# A minibinder for a Fibrobacter HPt domain-containing protein

The starting design is a 94-residue minibinder that rests two helices and the loop between them against a largely helical surface of its target, an HPt domain-containing protein from Fibrobacter. All structures and binding outcomes here are computed, not measured.

Target sequence: MTLSEFYSSLGESLDAVLERLRMESRVAKYLGLFLNDPSFSELKAAFAANDAKTAFRAAHTLKGVAANLGLNKLSASSSELTEDLRPEAFTANSQALLEKVEADYVAAVAGIKQLN

Starting design: GRKRYTYKEIIRILKRAVKYFKRGAKEAKRKGEKAKAARFTFAKADSTQLLADMKEDHAAGIKPPTDGDQVMLYTIILALKLDSPKKDVDAIVN

Here is the predicted structure of the unmutated complex.
């Protein structure tokens, strides 16, 4: 799968990302680094541990990294969860918002793993 | 608005950040702080790659750093602020 096919498969735009990162080789490199970003696993662990402060920090980090890589769907769902968790306490909506982030994260990671 | 950094400033900050994250990852591992160790290990890798890219662009005469380069640097500075005393952040950024 090419970079263009990857971004299109997620409803995103490679051209928009290239305006920021200049080169496809850099985009590919940063997407590869994203596979090692601990933010999502930390987010899930924080939910399991009932640790809203850590969950907030992880969601906030994931939002920023996703935005930098042009993964705007993931950035938006992460942003929604970040705002829900900003008081550093879980709400009735927090679990559903985590599930949205997980769906977007899993789709992005699966696509990155299929890059040539 | 946010301060916009020059190539020289970005390179200086990232050289300091790479060293700081490397030492911090080792210390976190020694203390059994696995989550912090993972965050610092990733931040070191991210900073190392951005540093290489900024050196390459600066040497090639590309000017000024792009908005994307600035946002990537802001993300690294945010990582410092979330896990480090203000004194350490100031020493790296200033």
């Amino acid at each position: 799968m090419t970079l263009s096919e990857f971004y299109s498969s997620l409803g995103e735009s490679l051209d928009a990302v290239l305006e920021r990162l200049r080169m496809e080789s850099r985009v590919a490199k940063y997407l590869g680094l994203f596979l090692n970003d601990p933010s999502f696993s930390e987010l899930k662990a924080a939910f399991a541990a009932n640790d809203a402060k850590t969950a907030f920090r992880a969601a906030h980090t994931l939002k920023g990294v996703a935005a930098n890589l042009g993964l705007n769907k993931l950035s938006a769902s992460s942003s929604e969860l970040t705002e829900d968790l900003r008081p550093e306490a879980f709400t009735a909506n927090s679990q559903a918002l985590l599930e949205k982030v997980e769906a977007d994260y899993v789709a992005a990671v699966a696509g990155i793993k299929q890059l040539n | 608005g946010r301060k916009r950094y020059t190539y020289k400033e970005i390179i200086r900050i990232l050289k300091r950040a790479v060293k700081y994250f490397k030492r911090g990852a080792k210390e976190a591992k020694r203390k059994g702080e696995k989550a912090k160790a993972a965050r610092f290990t990733f931040a070191k890798a991210d900073s190392t790659q951005l540093l290489a890219d900024m050196k390459e662009d600066h040497a090639a005469g590309i000017k000024p750093p792009t908005d994307g380069d600035q946002v990537m640097l802001y993300t690294i500075i945010l990582a410092l602020k979330l896990d480090s005393p203000k004194k350490d952040v100031d020493a790296i950024v200033n």

Along binder helix 2, R39 forms a salt bridge with target E42, while F42 and Q49 lie against the surface around target L33. Binder D53, E56 and D57 all pair with target R26. The binder's loop meets target R20 and R22, and helix 3 reaches target N68 and R57.

Each candidate makes replacements in the best design so far and is compared with it.

## Helix 2 and the start of helix 3

Binder E56 pairs with target R26, and binder V71 grazes target N68. Would ordering E56P/V71E give a better binder? No, the prediction is a far worse one, with no reliable pose. Proline may disrupt helix 2 as well as remove a salt bridge, though either replacement could be responsible.

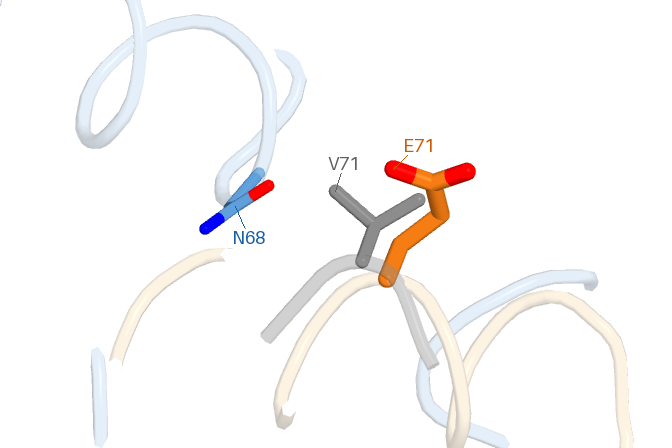
V71E laid onto the earlier pose, with the old side chain gray, the new one orange and target N68 blue. In every panel, a dashed line is a polar contact in that particular model; only those that persist from model to model count as bonds in the text.

Binder A38 rests on target P38, and binder R39 pairs with target E42. What happens to binding with A38V/R39F? Predicted binding gets far weaker. No dependable pose emerges, and losing arginine's charge pairing is a plausible cause.

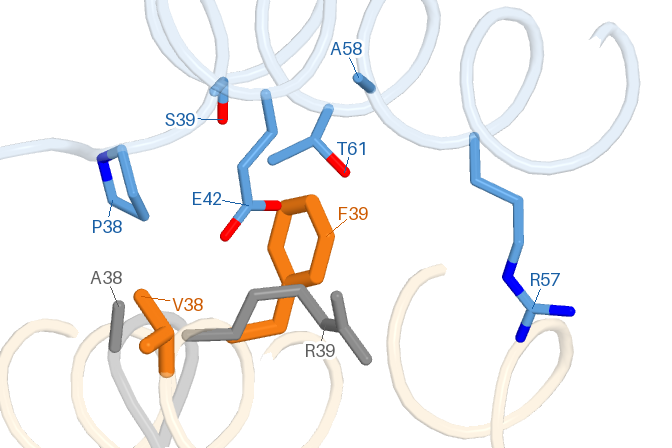
A38V/R39F near target P38, E42 and R57.

Binder F42 covers target L33, N36, D37 and P38, while binder G68 just reaches target R20. Does F42K/G68W make the association less stable? Yes, the modelled association is far less stable, and its geometry is uncertain. Either the lost ring or the bulk replacing glycine might explain this.

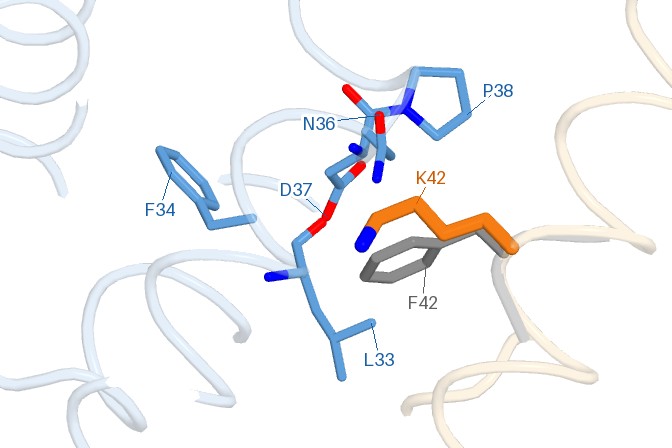
F42K laid onto the earlier pose, beside target L33, F34, N36, D37 and P38.

## The connecting loop

Binder T66 hydrogen-bonds to the backbone of target R20 and leans on target R22. Is T66S predicted to bind more strongly? No, it appears comparable. Serine keeps the hydrogen bond, and new contacts from binder P64 and D69 to target R22 may offset the lost packing.

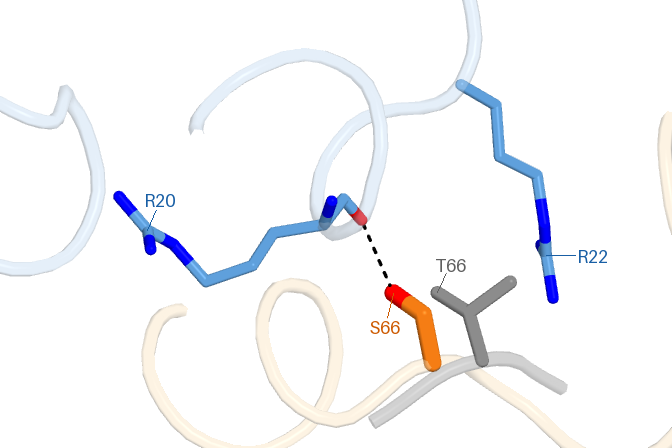
T66S beside target R20 and R22.

Binder I62 also lies against target R22. Would ordering I62F give a better binder? No, an equivalent one is predicted. Phenylalanine meets the same arginine, so either hydrophobic side chain seems to serve.

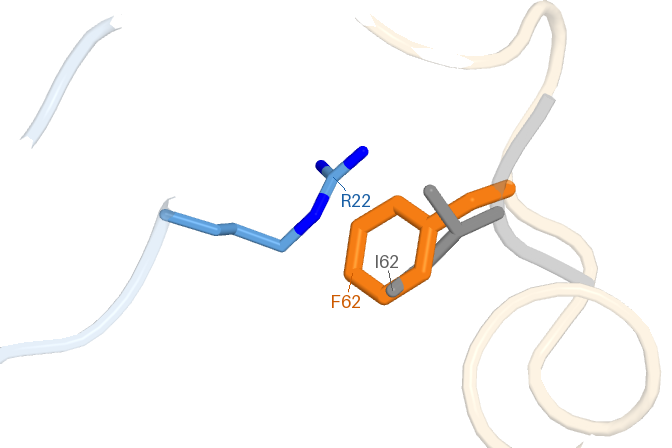
I62F beside target R22.

## Helix 3 and its neighbours

Binder A79 has no consistent target contact. What happens to binding with A79M? Predicted binding improves greatly, making this the best design so far. Methionine reaches target T61, and binder F42 gains contact with target V65. The longer, flexible side chain probably fills space that alanine leaves empty.

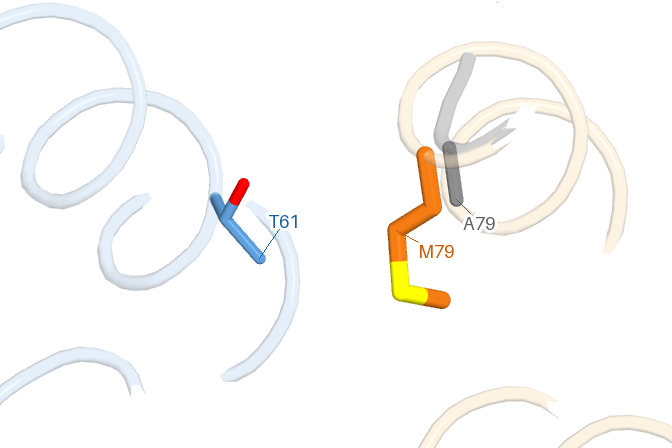
A79M beside target T61.

Binder R39 pairs with target E42, while binder T75 touches target G64 and hydrogen-bonds to target N68. Does R39L/T75S make the association less stable? Yes, it is computed to be much less stable. Both new side chains hardly reach the target, and binder L82 stops packing against target R57. The lost polar contacts may matter, but their contributions cannot be separated.

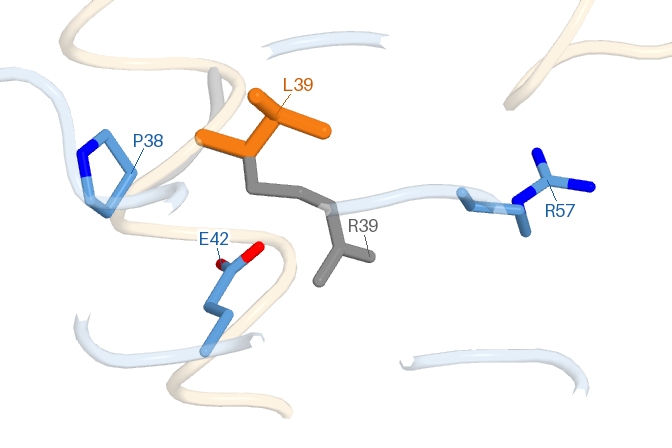
R39L near target P38, E42 and R57.

Binder V71 brushes target N68, and binder L78 rests on target H60. Is V71D/L78D predicted to bind more strongly? Yes, it appears to, and both replacements are carried forward. Binder D71 forms a salt bridge with target R20, while D78 stays against target H60. The new charge pair is a likely contributor, although neither replacement is tested alone.

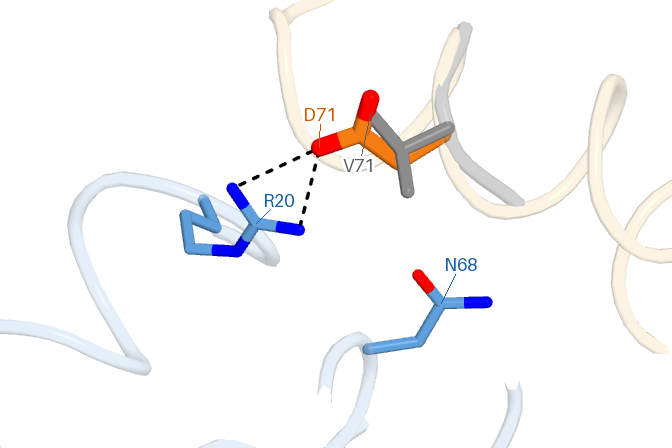
V71D near target R20 and N68.

## Along the face of helix 2

Binder F42 now touches target L33, N36, D37, P38 and V65. Would ordering F42K alone give a better binder? No, the prediction is an equivalent one. Lysine loses target V65 but pairs with target D37, perhaps an even trade. This points toward G68W in the earlier F42K/G68W loss, though the surrounding design has changed.

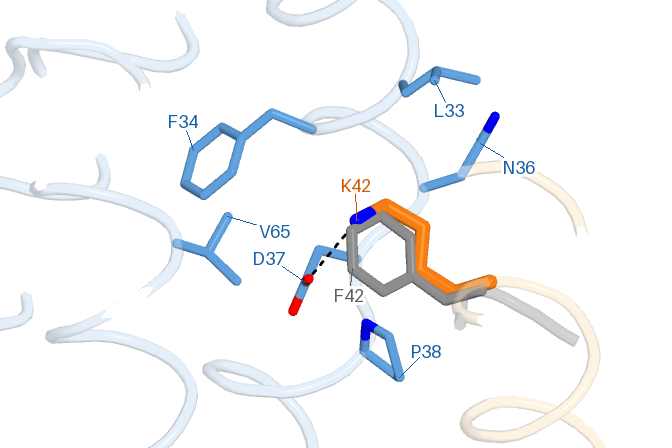
F42K among target L33, N36, D37, P38 and V65.

Binder A38 sits against target P38. What happens to binding with A38K? Very little, according to the prediction. Lysine keeps that contact and finds no charged partner, so its extra length seems to add nothing.

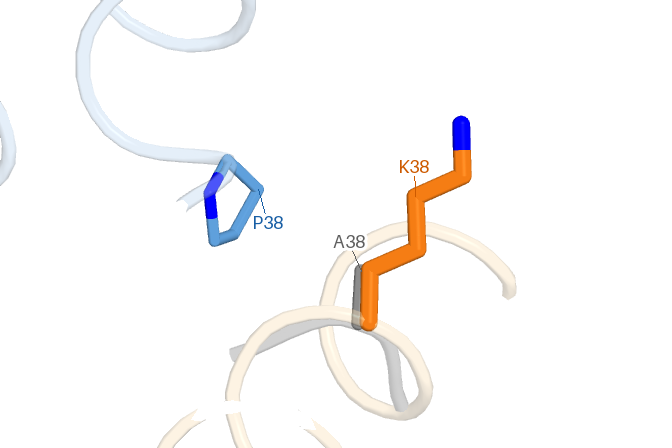
A38K beside target P38.

Binder Q49 lies across target Y30 and L33, and binder G68 skims target R20. Does Q49F/G68D make the association less stable? Yes, predicted stability falls sharply. With no trustworthy pose, the contacts cannot say why, though either larger side chain might fit poorly.

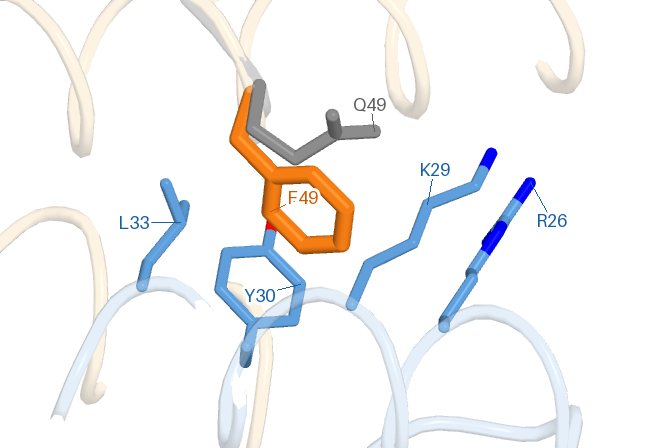
Q49F laid onto the earlier pose, near target R26, K29, Y30 and L33.

Binder D46 only grazes target Y30 and L33. Is D46A predicted to bind more strongly? No, it appears comparable. Alanine scarcely reaches target L33, and the contacts of binder F42 with target L33 and binder L50 with target Y30 drop away. The aspartate seems dispensable.

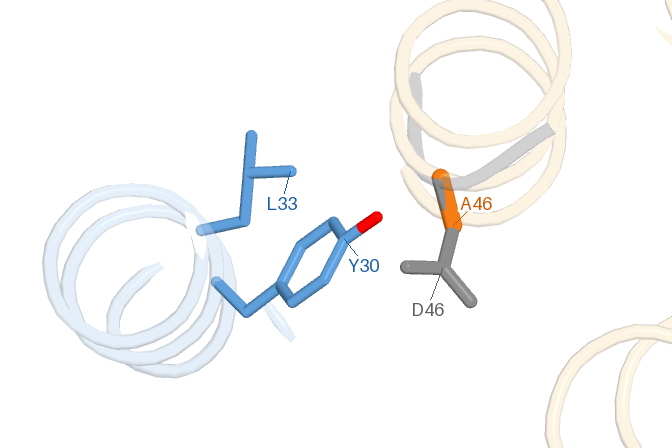
D46A near target Y30 and L33.

Binder F42 spans the patch between target L33, P38 and V65, and the backbone of binder L50 hydrogen-bonds to target Y30. Would ordering F42I/L50M give a better binder? No, a worse one is predicted. Methionine keeps the backbone bond, while isoleucine loses target V65. Unlike lysine, it gains no salt bridge in exchange, which may explain the decline, although L50M could contribute.

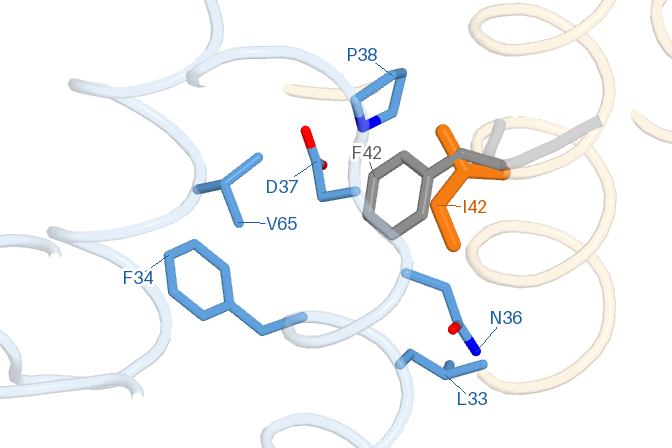
F42I among target L33, N36, D37, P38 and V65.

Binder E56 pairs with target R26, and binder G68 lightly touches target R20. What happens to binding with E56Q/G68W? Modelled binding gets far weaker. The binder adopts a different pose, in which Q56 has no lasting contact and W68 just brushes target R22. Lost charge, added bulk or both could drive the shift.

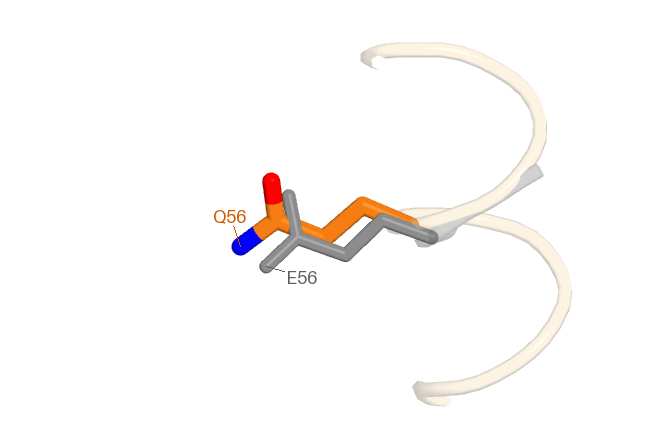
E56Q with the old binder laid onto the new pose, and no target residue close enough to draw.

Binder F42 and Q49 share target L33, with F42 also reaching target V65 and Q49 target Y30. Does F42H/Q49D make the association less stable? Yes, it is predicted to be less stable. Histidine hydrogen-bonds to target D37 and the N36 backbone but loses V65. Binder positions 49 and 50 both lose target Y30, while binder D53 gains a salt bridge with target K29. The added polar contacts apparently fail to repay the lost packing.

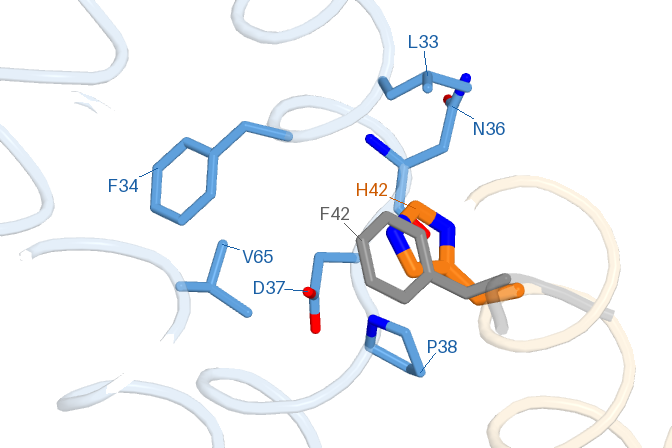
F42H among target L33, N36, D37, P38 and V65.

## Around target T61 and L33

Binder P64 has no regular partner, and binder T75 hydrogen-bonds to target N68. Is P64E/T75F predicted to bind more strongly? No, it appears comparable. Glutamate hardly reaches target R22, while phenylalanine lies on target T61, G64 and V65. That packing, with a new bond from the binder's D71 backbone to target N68, may make up for threonine's hydrogen bond.

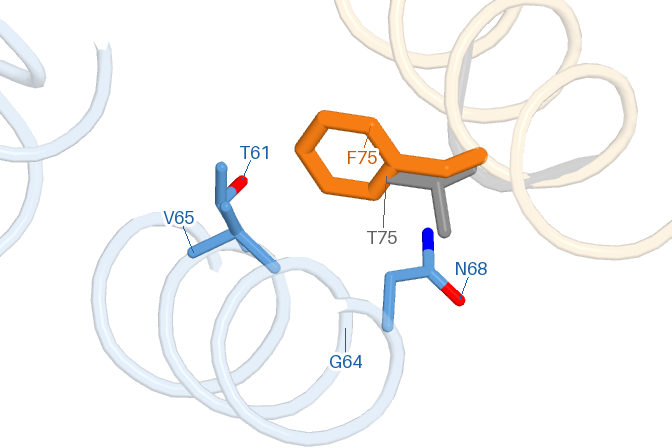
T75F near target T61, G64, V65 and N68.

Binder D46 skims target Y30 and L33, while binder L82 meets target R57 through packing and a backbone hydrogen bond. Would ordering D46L/L82R give a better binder? Yes, a better one is predicted, and it becomes the best design so far. Binder L46 settles against target Y30. Binder R82 still lies against target R57, pairs with target E42 and hydrogen-bonds to target T61. Either the hydrophobic contact or the new polar ones could supply the gain.

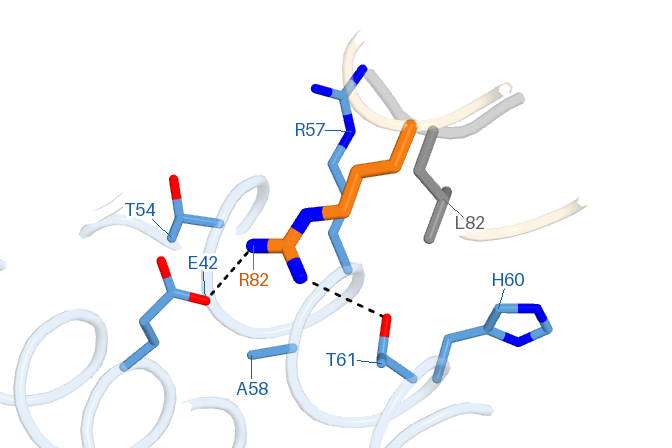
L82R near target E42, R57 and T61.

Binder A38 touches target P38, and binder R82 engages target E42, R57 and T61. Does A38I/R82A make the association less stable? No, computed stability is about the same. Isoleucine keeps target P38, and alanine keeps only target R57. Arginine's polar contacts thus look dispensable, hinting that L46 matters more, unless isoleucine masks a loss.

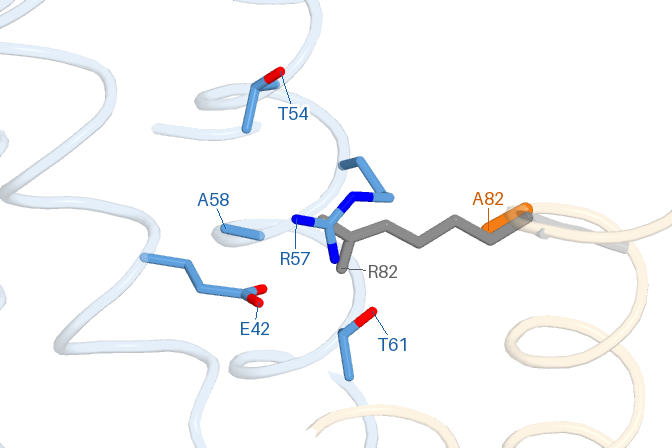
R82A near target E42, R57 and T61.

Binder A45 makes slight contact with target L33. Is A45Q predicted to bind more strongly? No, it appears comparable. Glutamine rests on target L33 and hydrogen-bonds to target N36, so the contacts do not explain the lack of gain.

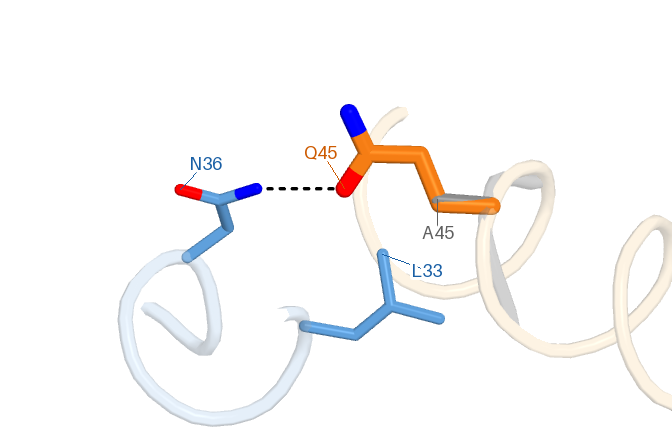
A45Q beside target L33 and N36.

## The whole interface

The best design overall carries D46L/V71D/L78D/A79M/L82R. It is predicted to bind far better than the start, with a confidently modelled interface.

Final design: GRKRYTYKEIIRILKRAVKYFKRGAKEAKRKGEKAKAARFTFAKALSTQLLADMKEDHAAGIKPPTDGDQDMLYTIIDMLKRDSPKKDVDAIVN

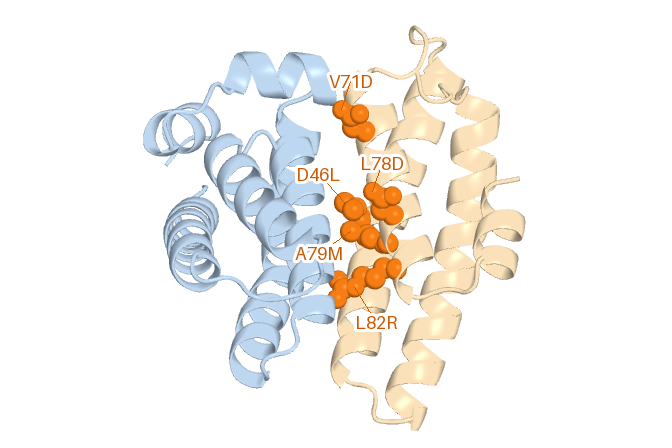
The final complex, with the target pale blue, the binder pale orange and side chains that differ from the start as orange spheres.

The predictions favor acidic binder residues facing the target's cluster of R20, R22 and R26: D53, E56 and D57 on helix 2, and D71 on helix 3, introduced together with D78. At the other end, they favor keeping binder R39 opposite target E42.

Between these charged ends, they favor packing. Methionine at binder position 79 is the clearest single gain, although its contact with target T61 does not persist in the final model. Binder L46, Q49 and M72 gather around target Y30. Binder position 42 accepts phenylalanine or a salt-bridging lysine, and position 75 accepts hydrogen-bonding threonine or, alongside P64E, phenylalanine. Binder positions 38, 45, 62, 66 and 82 tolerate some variation.

The predictions argue against removing the charge at binder position 39 or 56, enlarging G68, replacing Q49 with phenylalanine or aspartate, and putting isoleucine or histidine at 42. Each of these cautions rests on paired replacements, so the blame on any one position remains an inference.